Q: A phenylalanine sits on a strand of the target, PTS lactose transporter subunit IIB from Youngiibacter. How does the starting nanobody meet it?

Target: MIRIVLLCGGGMSTSILMKRMQAEADKRGLEAEISAFGEGHLPKVIPYADVILLGPQIRFSFRRISEECTKCGIPSAMIPHSDYGLMDGKKVLALAERLMEEGKST

Starting nanobody: QVQLQESGGGLVQAGGSLRLSCAASGSVSSFSIMGWYRQAPGKQREFVAISADRVNIYAGSVKGRFTISRDNAKNTVYLQMNSLEPEDTAVYYCNVETDDGEYWGQGTQVTVSA

In silico complex, binder last:
């Protein structure tokens, strides 16, 4: 089970992106739980999440959030603006997997 | 714009169970965050459980004992509380976050006797 949390401002684009990510995971037989929360829930989601991806709406919070995630051993990254804008579930899922693979270097 | 009606609190002996309900009136989508918080006398309000879409997250102190669930057709969130302990005694508050704001219930008392 891979727990992927999107931190973002919410809205229709995030909902579509999550559905497309889940569809790609299901197609590949990958067990994934994909969810979205506003950034204020960061302390609650850190103990749950395997990877945290940030939407472009909260780009100004990236440094603070990334530092918190790193302290807790949780990989994080900004979703590229083009992947979010196109709601590219496959590429965003691949980003999450790549971050997890890099985090397993120990 | 959103009104919350909590129910299900009461007095129960340690080891017992209670189920809290919170019905939301107004516009609540499946992507709204619904949750439960609690406040014991003399303590700060603390997070208990939240549900976003199909994902549920719990405070460490209740994980494995409490289960949050929601019925989006009824705009209702539930908290099944099992294996209750005296330290679970608190006022339990329903919380709903929507696109236009955050809403709180008036609270329901849960008292767990030894």
């Amino acid at each position: 089970m891979i727990r992927i949390v999107l931190l973002c401002g919410g809205g229709m684009s995030t909902s579509i992106l999550m559905k497309r990510m889940q569809a790609e995971a299901d197609k590949r037989g990958l067990e994934a739980e994909i969810s979205a929360f506003g950034e204020g829930h960061l302390p609650k989601v850190i103990p749950y999440a395997d990877v945290i991806l940030l939407g472009p709406q909260i780009r100004f919070s990236f440094r603070r959030i990334s530092e918190e995630c790193t302290k807790c051993g949780i990989p994080s990254a900004m979703i590229p603006h083009s992947d979010y804008g196109l709601m590219d579930g496959k590429k965003v899922l691949a980003l999450a997997e790549r971050l997890m693979e890099e985090g397993k270097s120990t | 714009q959103v009104q919350l009606q909590e129910s299900g609190g009461g007095l129960v002996q340690a080891g017992g169970s209670l189920r809290l309900s919170c019905a939301a009136s107004g516009s609540v989508s499946s992507f709204s965050i619904m949750g439960w918080y609690r406040q014991a006398p003399g303590k700060q309000r603390e997070f208990v459980a939240i549900s976003a879409d199909r994902v549920n997250i719990y405070a460490g102190s209740v994980k494995g004992r409490f289960t949050i669930s929601r019925d989006n057709a009824k705009n209702t969130v539930y908290l099944q509380m099992n294996s209750l302990e005296p330290e679970d005694t608190a006022v339990y508050y329903c919380n709903v976050e929507t696109d236009d704001g955050e809403y709180w219930g008036q609270g329901t008392q849960v008292t767990v006797s030894a």

A: With each chain numbered sequentially, that is the target's F37, and the binder's I33 in CDR1 and I50, A52 and I57 in CDR2 gather around it. All structures and outcomes here are computed, not measured, and changes in binding reflect how a structure prediction model rates each variant's interface.

Q: The first step makes the binder replacements F31D and I57L. What happens?

A: F31 rests against the target's S15, and I57 against its F37, V45 and Y48. The pair is predicted to be neutral, so the start remains the incumbent. D31 only grazes the target's K19, while L57 keeps the old contacts and adds K44, suggesting that leucine suits this hydrophobic patch too.

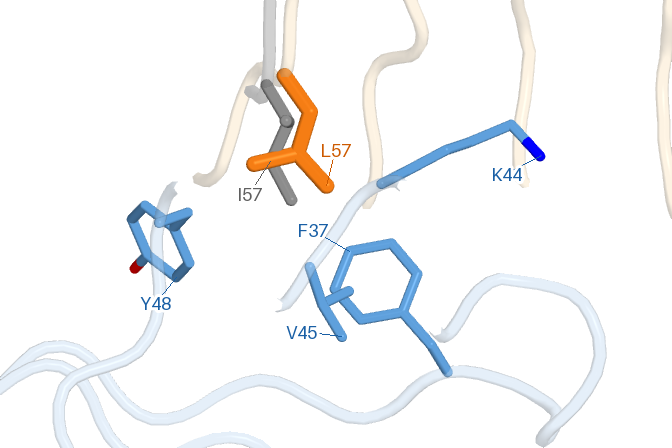
I57L beside target F37, K44, V45 and Y48, with the old side chain gray, the new one orange and target residues blue. These views use one predicted model apiece and draw its polar contacts as dashes; the discussion ignores those that don't recur across predictions.

Q: What about F31V, I33Q and R54K?

A: F31 touches the target's S15 and I33 its F37, while R54 in CDR2 brushes its Q22. The variant scores far below the incumbent, with no reliable placement. A polar glutamine may be a poor partner for the aromatic ring.

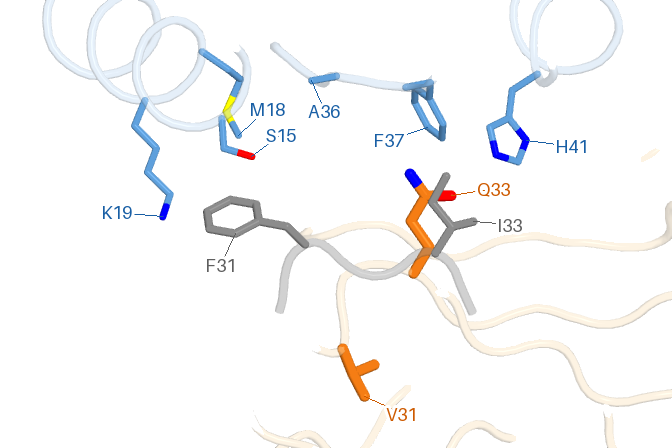
I33Q and F31V near target S15, K19 and F37.

Q: And F31Y with E97Y?

A: F31 lies against the target's S15, and E97 in CDR3 hydrogen-bonds to its H41. The modelled interaction gets much weaker. No dependable pose emerges, but tyrosine plausibly cannot reproduce the carboxylate's bond.

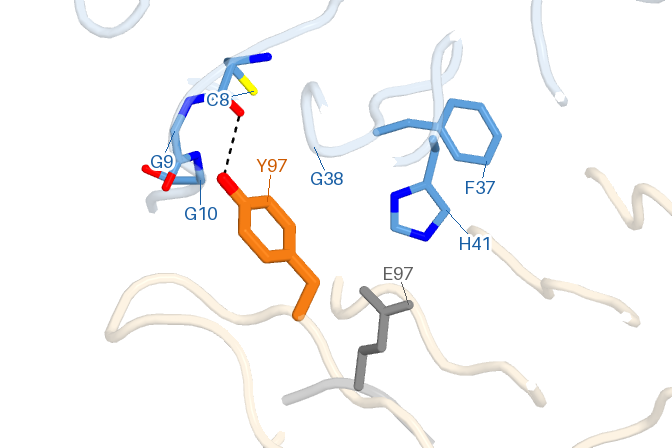
E97Y near target F37 and H41.

Q: How do I50T, I57L and E97Y fare?

A: Both isoleucines meet the target's F37, I57 also reaches V45 and Y48, and E97 bonds to its H41. This design ranks far lower and cannot be placed confidently. Since L57 is tolerated in the first step, suspicion falls on the other replacements.

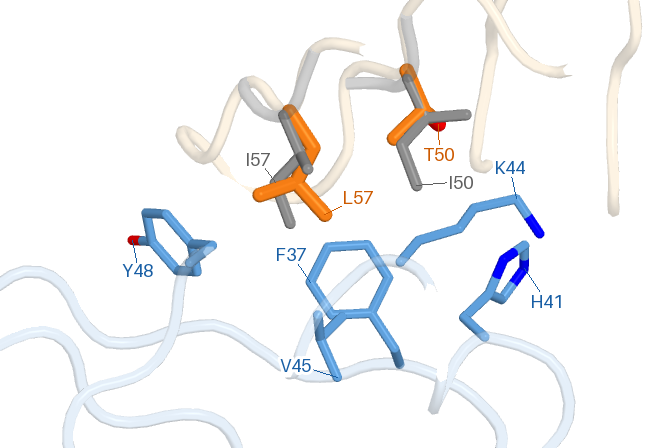
I57L and I50T overlaid on the earlier pose, near target F37, H41 and Y48.

Q: What of F31Y, R54Q and V55F?

A: F31 contacts the target's S15, R54 skims its Q22, and V55 in CDR2 nestles against its S35 and Y48. The set is predicted to be strongly deleterious. The pose is uncertain, though a ring might be too bulky for valine's space.

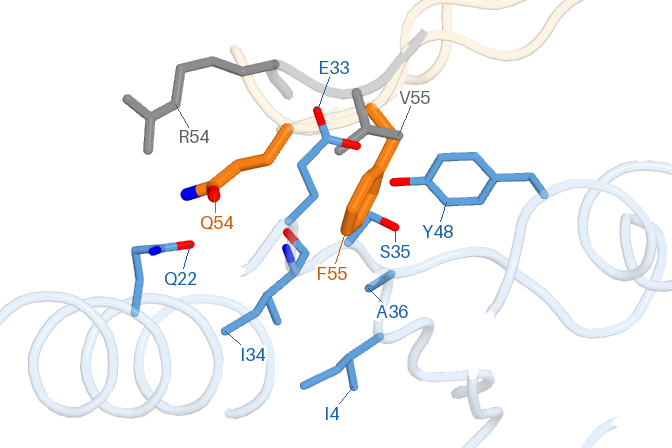
V55F and R54Q overlaid on the earlier pose, near target Q22, S35 and Y48.

Q: Suppose the replacements are I33Y and A52L?

A: Both original residues lean on the target's F37. The result scores far below the incumbent and lacks a trustworthy pose. Enlarging both side chains at once could crowd the ring.

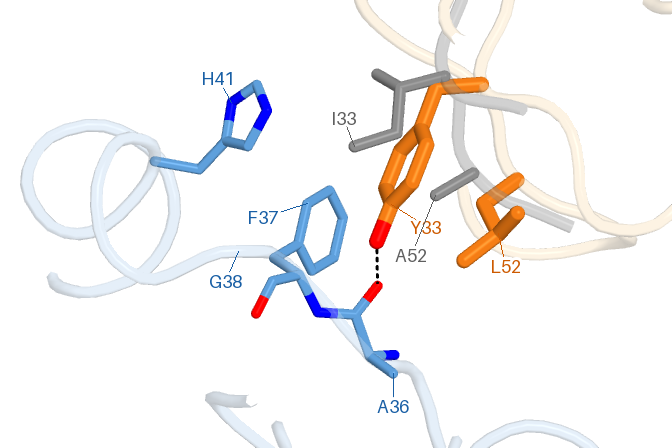
I33Y and A52L near target A36, F37 and H41.

Q: And F31L, I33P and A52N?

A: F31 meets the target's S15, while I33 and A52 flank its F37. The modelled interaction weakens sharply, leaving no contacts to read reliably. Proline may distort the CDR1 backbone, though its effect is not isolated.

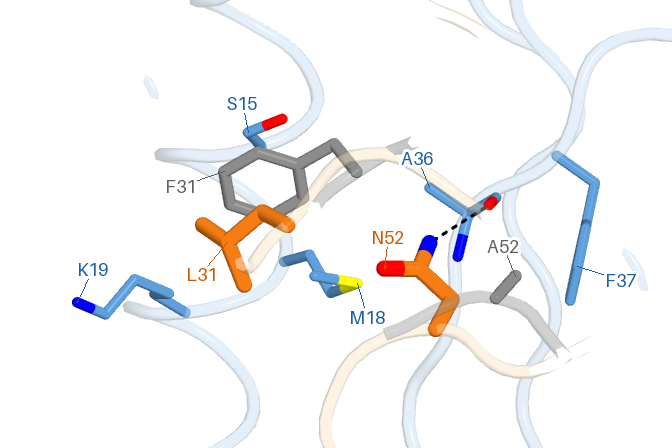
F31L and A52N near target S15, A36 and F37.

Q: What does F31L do alongside I33E?

A: The outgoing residues touch the target's S15 and F37, respectively. This variant ranks much lower, with its position unresolved. Burying a charge against a phenyl ring is probably costly.

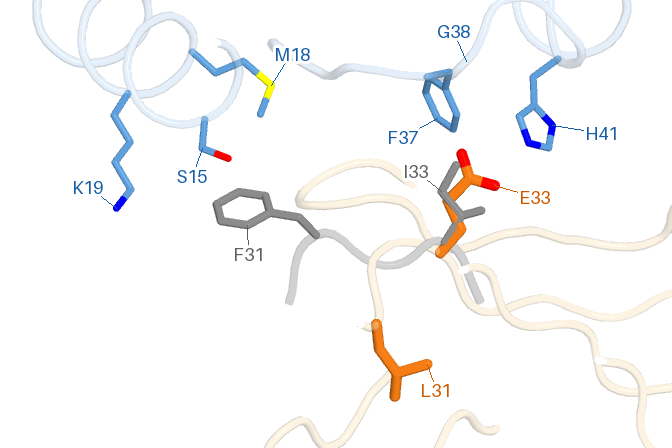
I33E and F31L overlaid on the earlier pose, near target S15 and F37.

Q: How about F31T and E97A?

A: F31 sits on the target's S15, and E97 bonds to its H41. Together the replacements are predicted to be highly deleterious, and no convincing complex forms. Alanine cannot make that side-chain hydrogen bond, which may contribute.

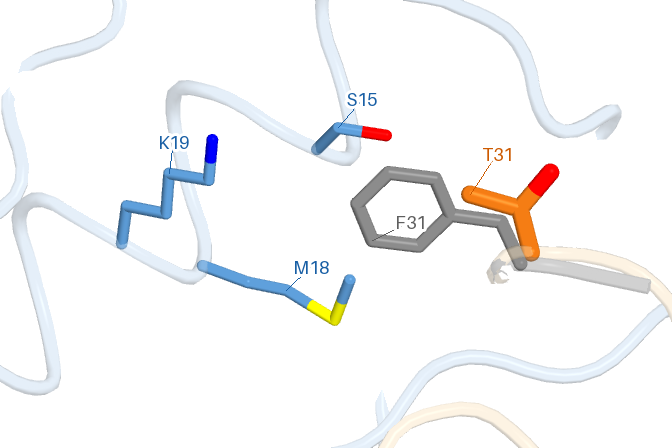
F31T overlaid on the earlier pose, near target S15, M18 and K19.

Q: What follows from R54N and I57V?

A: R54 lightly touches the target's Q22, and I57 spans its F37, V45 and Y48. The design scores far below the incumbent, without a reliable pose. Valine may be too short for the patch, or arginine may matter more than its faint contact suggests.

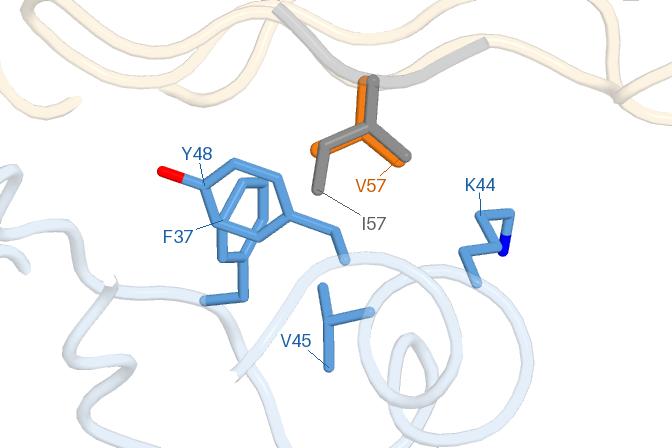
I57V near target F37, V45 and Y48.

Q: And I50H, R54T and E97A?

A: I50 presses on the target's F37, R54 grazes its Q22, and E97 bonds to its H41. The modelled interaction gets far weaker, and the arrangement is uncertain. Losing both hydrophobic packing and a hydrogen bond is a plausible cause.

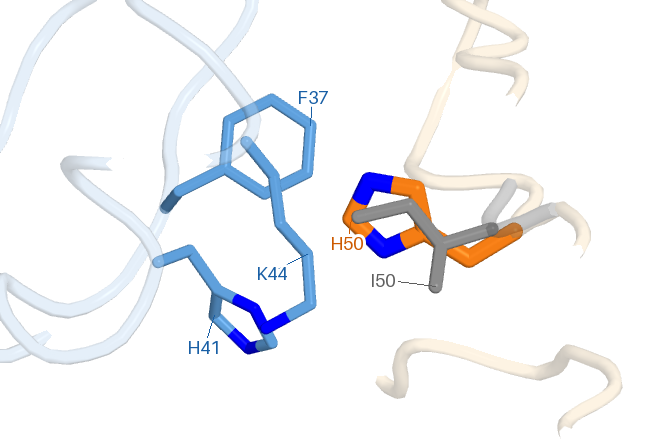
I50H overlaid on the earlier pose, near target F37, H41 and K44.

Q: What happens with F31D and I50F?

A: F31 contacts the target's S15, and I50 its F37. The variant ranks about level with the start, which stays the incumbent. D31 just brushes S15, F50 reaches the target's F37, H41 and K44, and the binder's I33 picks up H41. A larger hydrophobic residue apparently fits, without net benefit in this pairing.

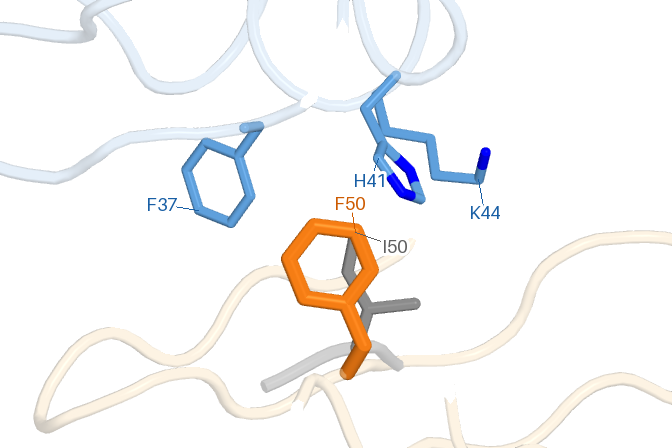
I50F near target F37, H41 and K44.

Q: How do F31D, A52Q and I57L fare?

A: F31 touches the target's S15, A52 its F37, and I57 its F37, V45 and Y48. This design scores above the start and becomes the incumbent. Q52 keeps the F37 contact and hydrogen-bonds to the backbone of the target's A36. D31 forms a hydrogen bond to the target's S15 and a salt bridge with K19. L57 adds the target's K44, and I50 gains its H41 and K44.

Only A52Q separates this from the neutral first step, so it earns the credit in this background. Glutamine's reach to the strand backbone may settle the binder so that D31 can engage the helix.

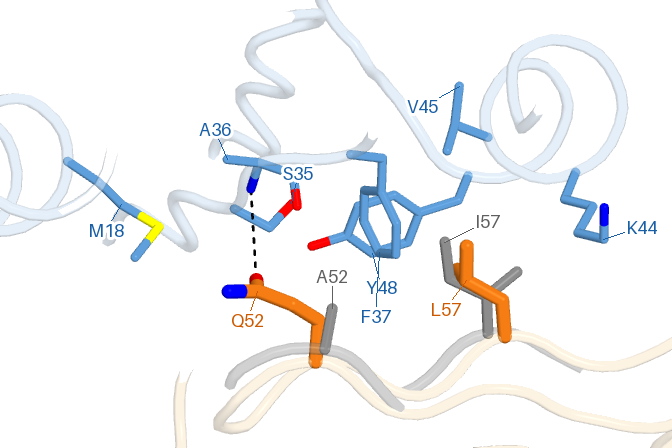
I57L and A52Q near target A36, F37, K44 and Y48.

Q: From that incumbent, what about I33L and Q52S?

A: I33 and Q52 both lie against the target's F37, and Q52 bonds to its A36 backbone. The variant ranks lower and is not kept. L33 and S52 preserve those contacts, but D31 loses its salt bridge to the target's K19, and I50 loses its F37 and K44 packing. A shorter hydrogen-bonding side chain or different branching may shift the whole binder.

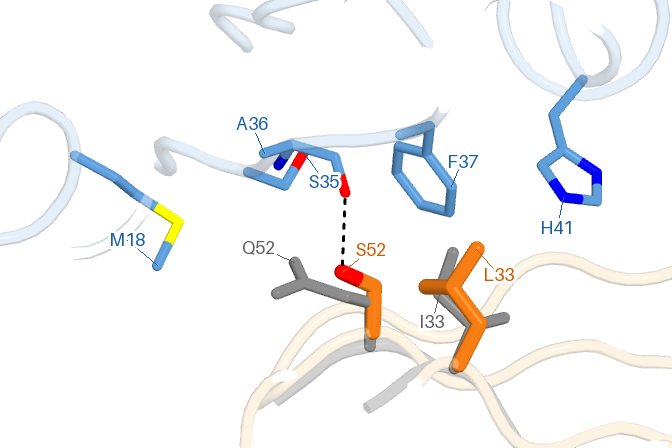
Q52S and I33L near target A36, F37 and H41.

Q: And Q52F, L57F and E97L?

A: Q52 engages the target's A36 and F37, L57 covers its F37, K44, V45 and Y48, and E97 bonds to and rests on its H41. The combination is predicted to be severely deleterious, with no credible pose. It removes hydrogen-bonding groups and adds bulk, either of which could be responsible.

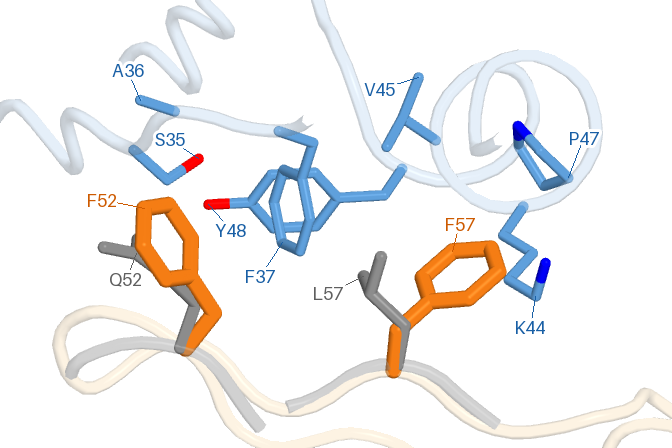
L57F and Q52F overlaid on the earlier pose, near target A36, F37 and Y48.

Q: What do V28I and I33V do?

A: V28 in CDR1 has no lasting contact with the target, and I33 touches its F37. The modelled interaction gets stronger, and both replacements are carried forward. V33 still meets F37, I28 makes no steady contact, and L57 loses the target's K44. These contacts do not explain the gain, and neither replacement is tested alone.

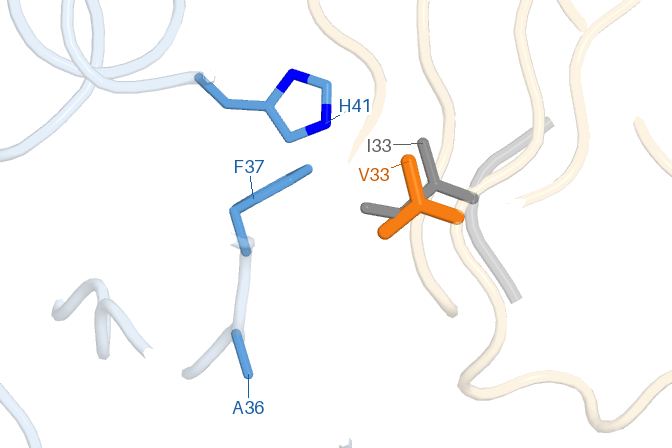
I33V near target A36, F37 and H41.

Q: Which design ranks highest overall?

A: This one, carrying V28I, F31D, I33V, A52Q and I57L. It ranks far above the start, and its predicted interface is moderately confident.

Final nanobody: QVQLQESGGGLVQAGGSLRLSCAASGSISSDSVMGWYRQAPGKQREFVAISQDRVNLYAGSVKGRFTISRDNAKNTVYLQMNSLEPEDTAVYYCNVETDDGEYWGQGTQVTVSA

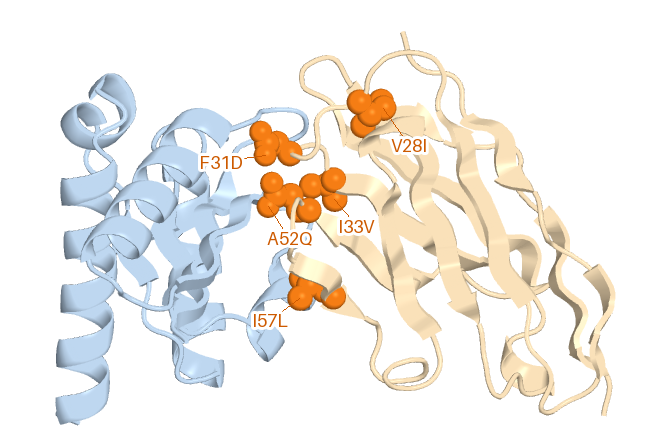
The final complex, with the target pale blue, the binder pale orange and side chains that differ from the start as orange spheres.

Q: So what does this target want from a binder?

A: The predictions favor a hydrophobic collar around the target's F37: a compact valine at binder position 33, isoleucine or phenylalanine at 50, valine at 55, and leucine or isoleucine at 57. Positions 55 and 57 also cover the target's Y48, and the framework's F47 lies against its K44.

Around that collar they favor polar anchors: glutamine at 52 for the target's A36 backbone, aspartate at 31 for its S15 and K19, and glutamate at 97 for its H41. They disfavor designs that put polar residues or proline at 33, place rings at 52, 55 or 57, or give up the binder's R54 or E97, although each of those warnings comes from combined replacements.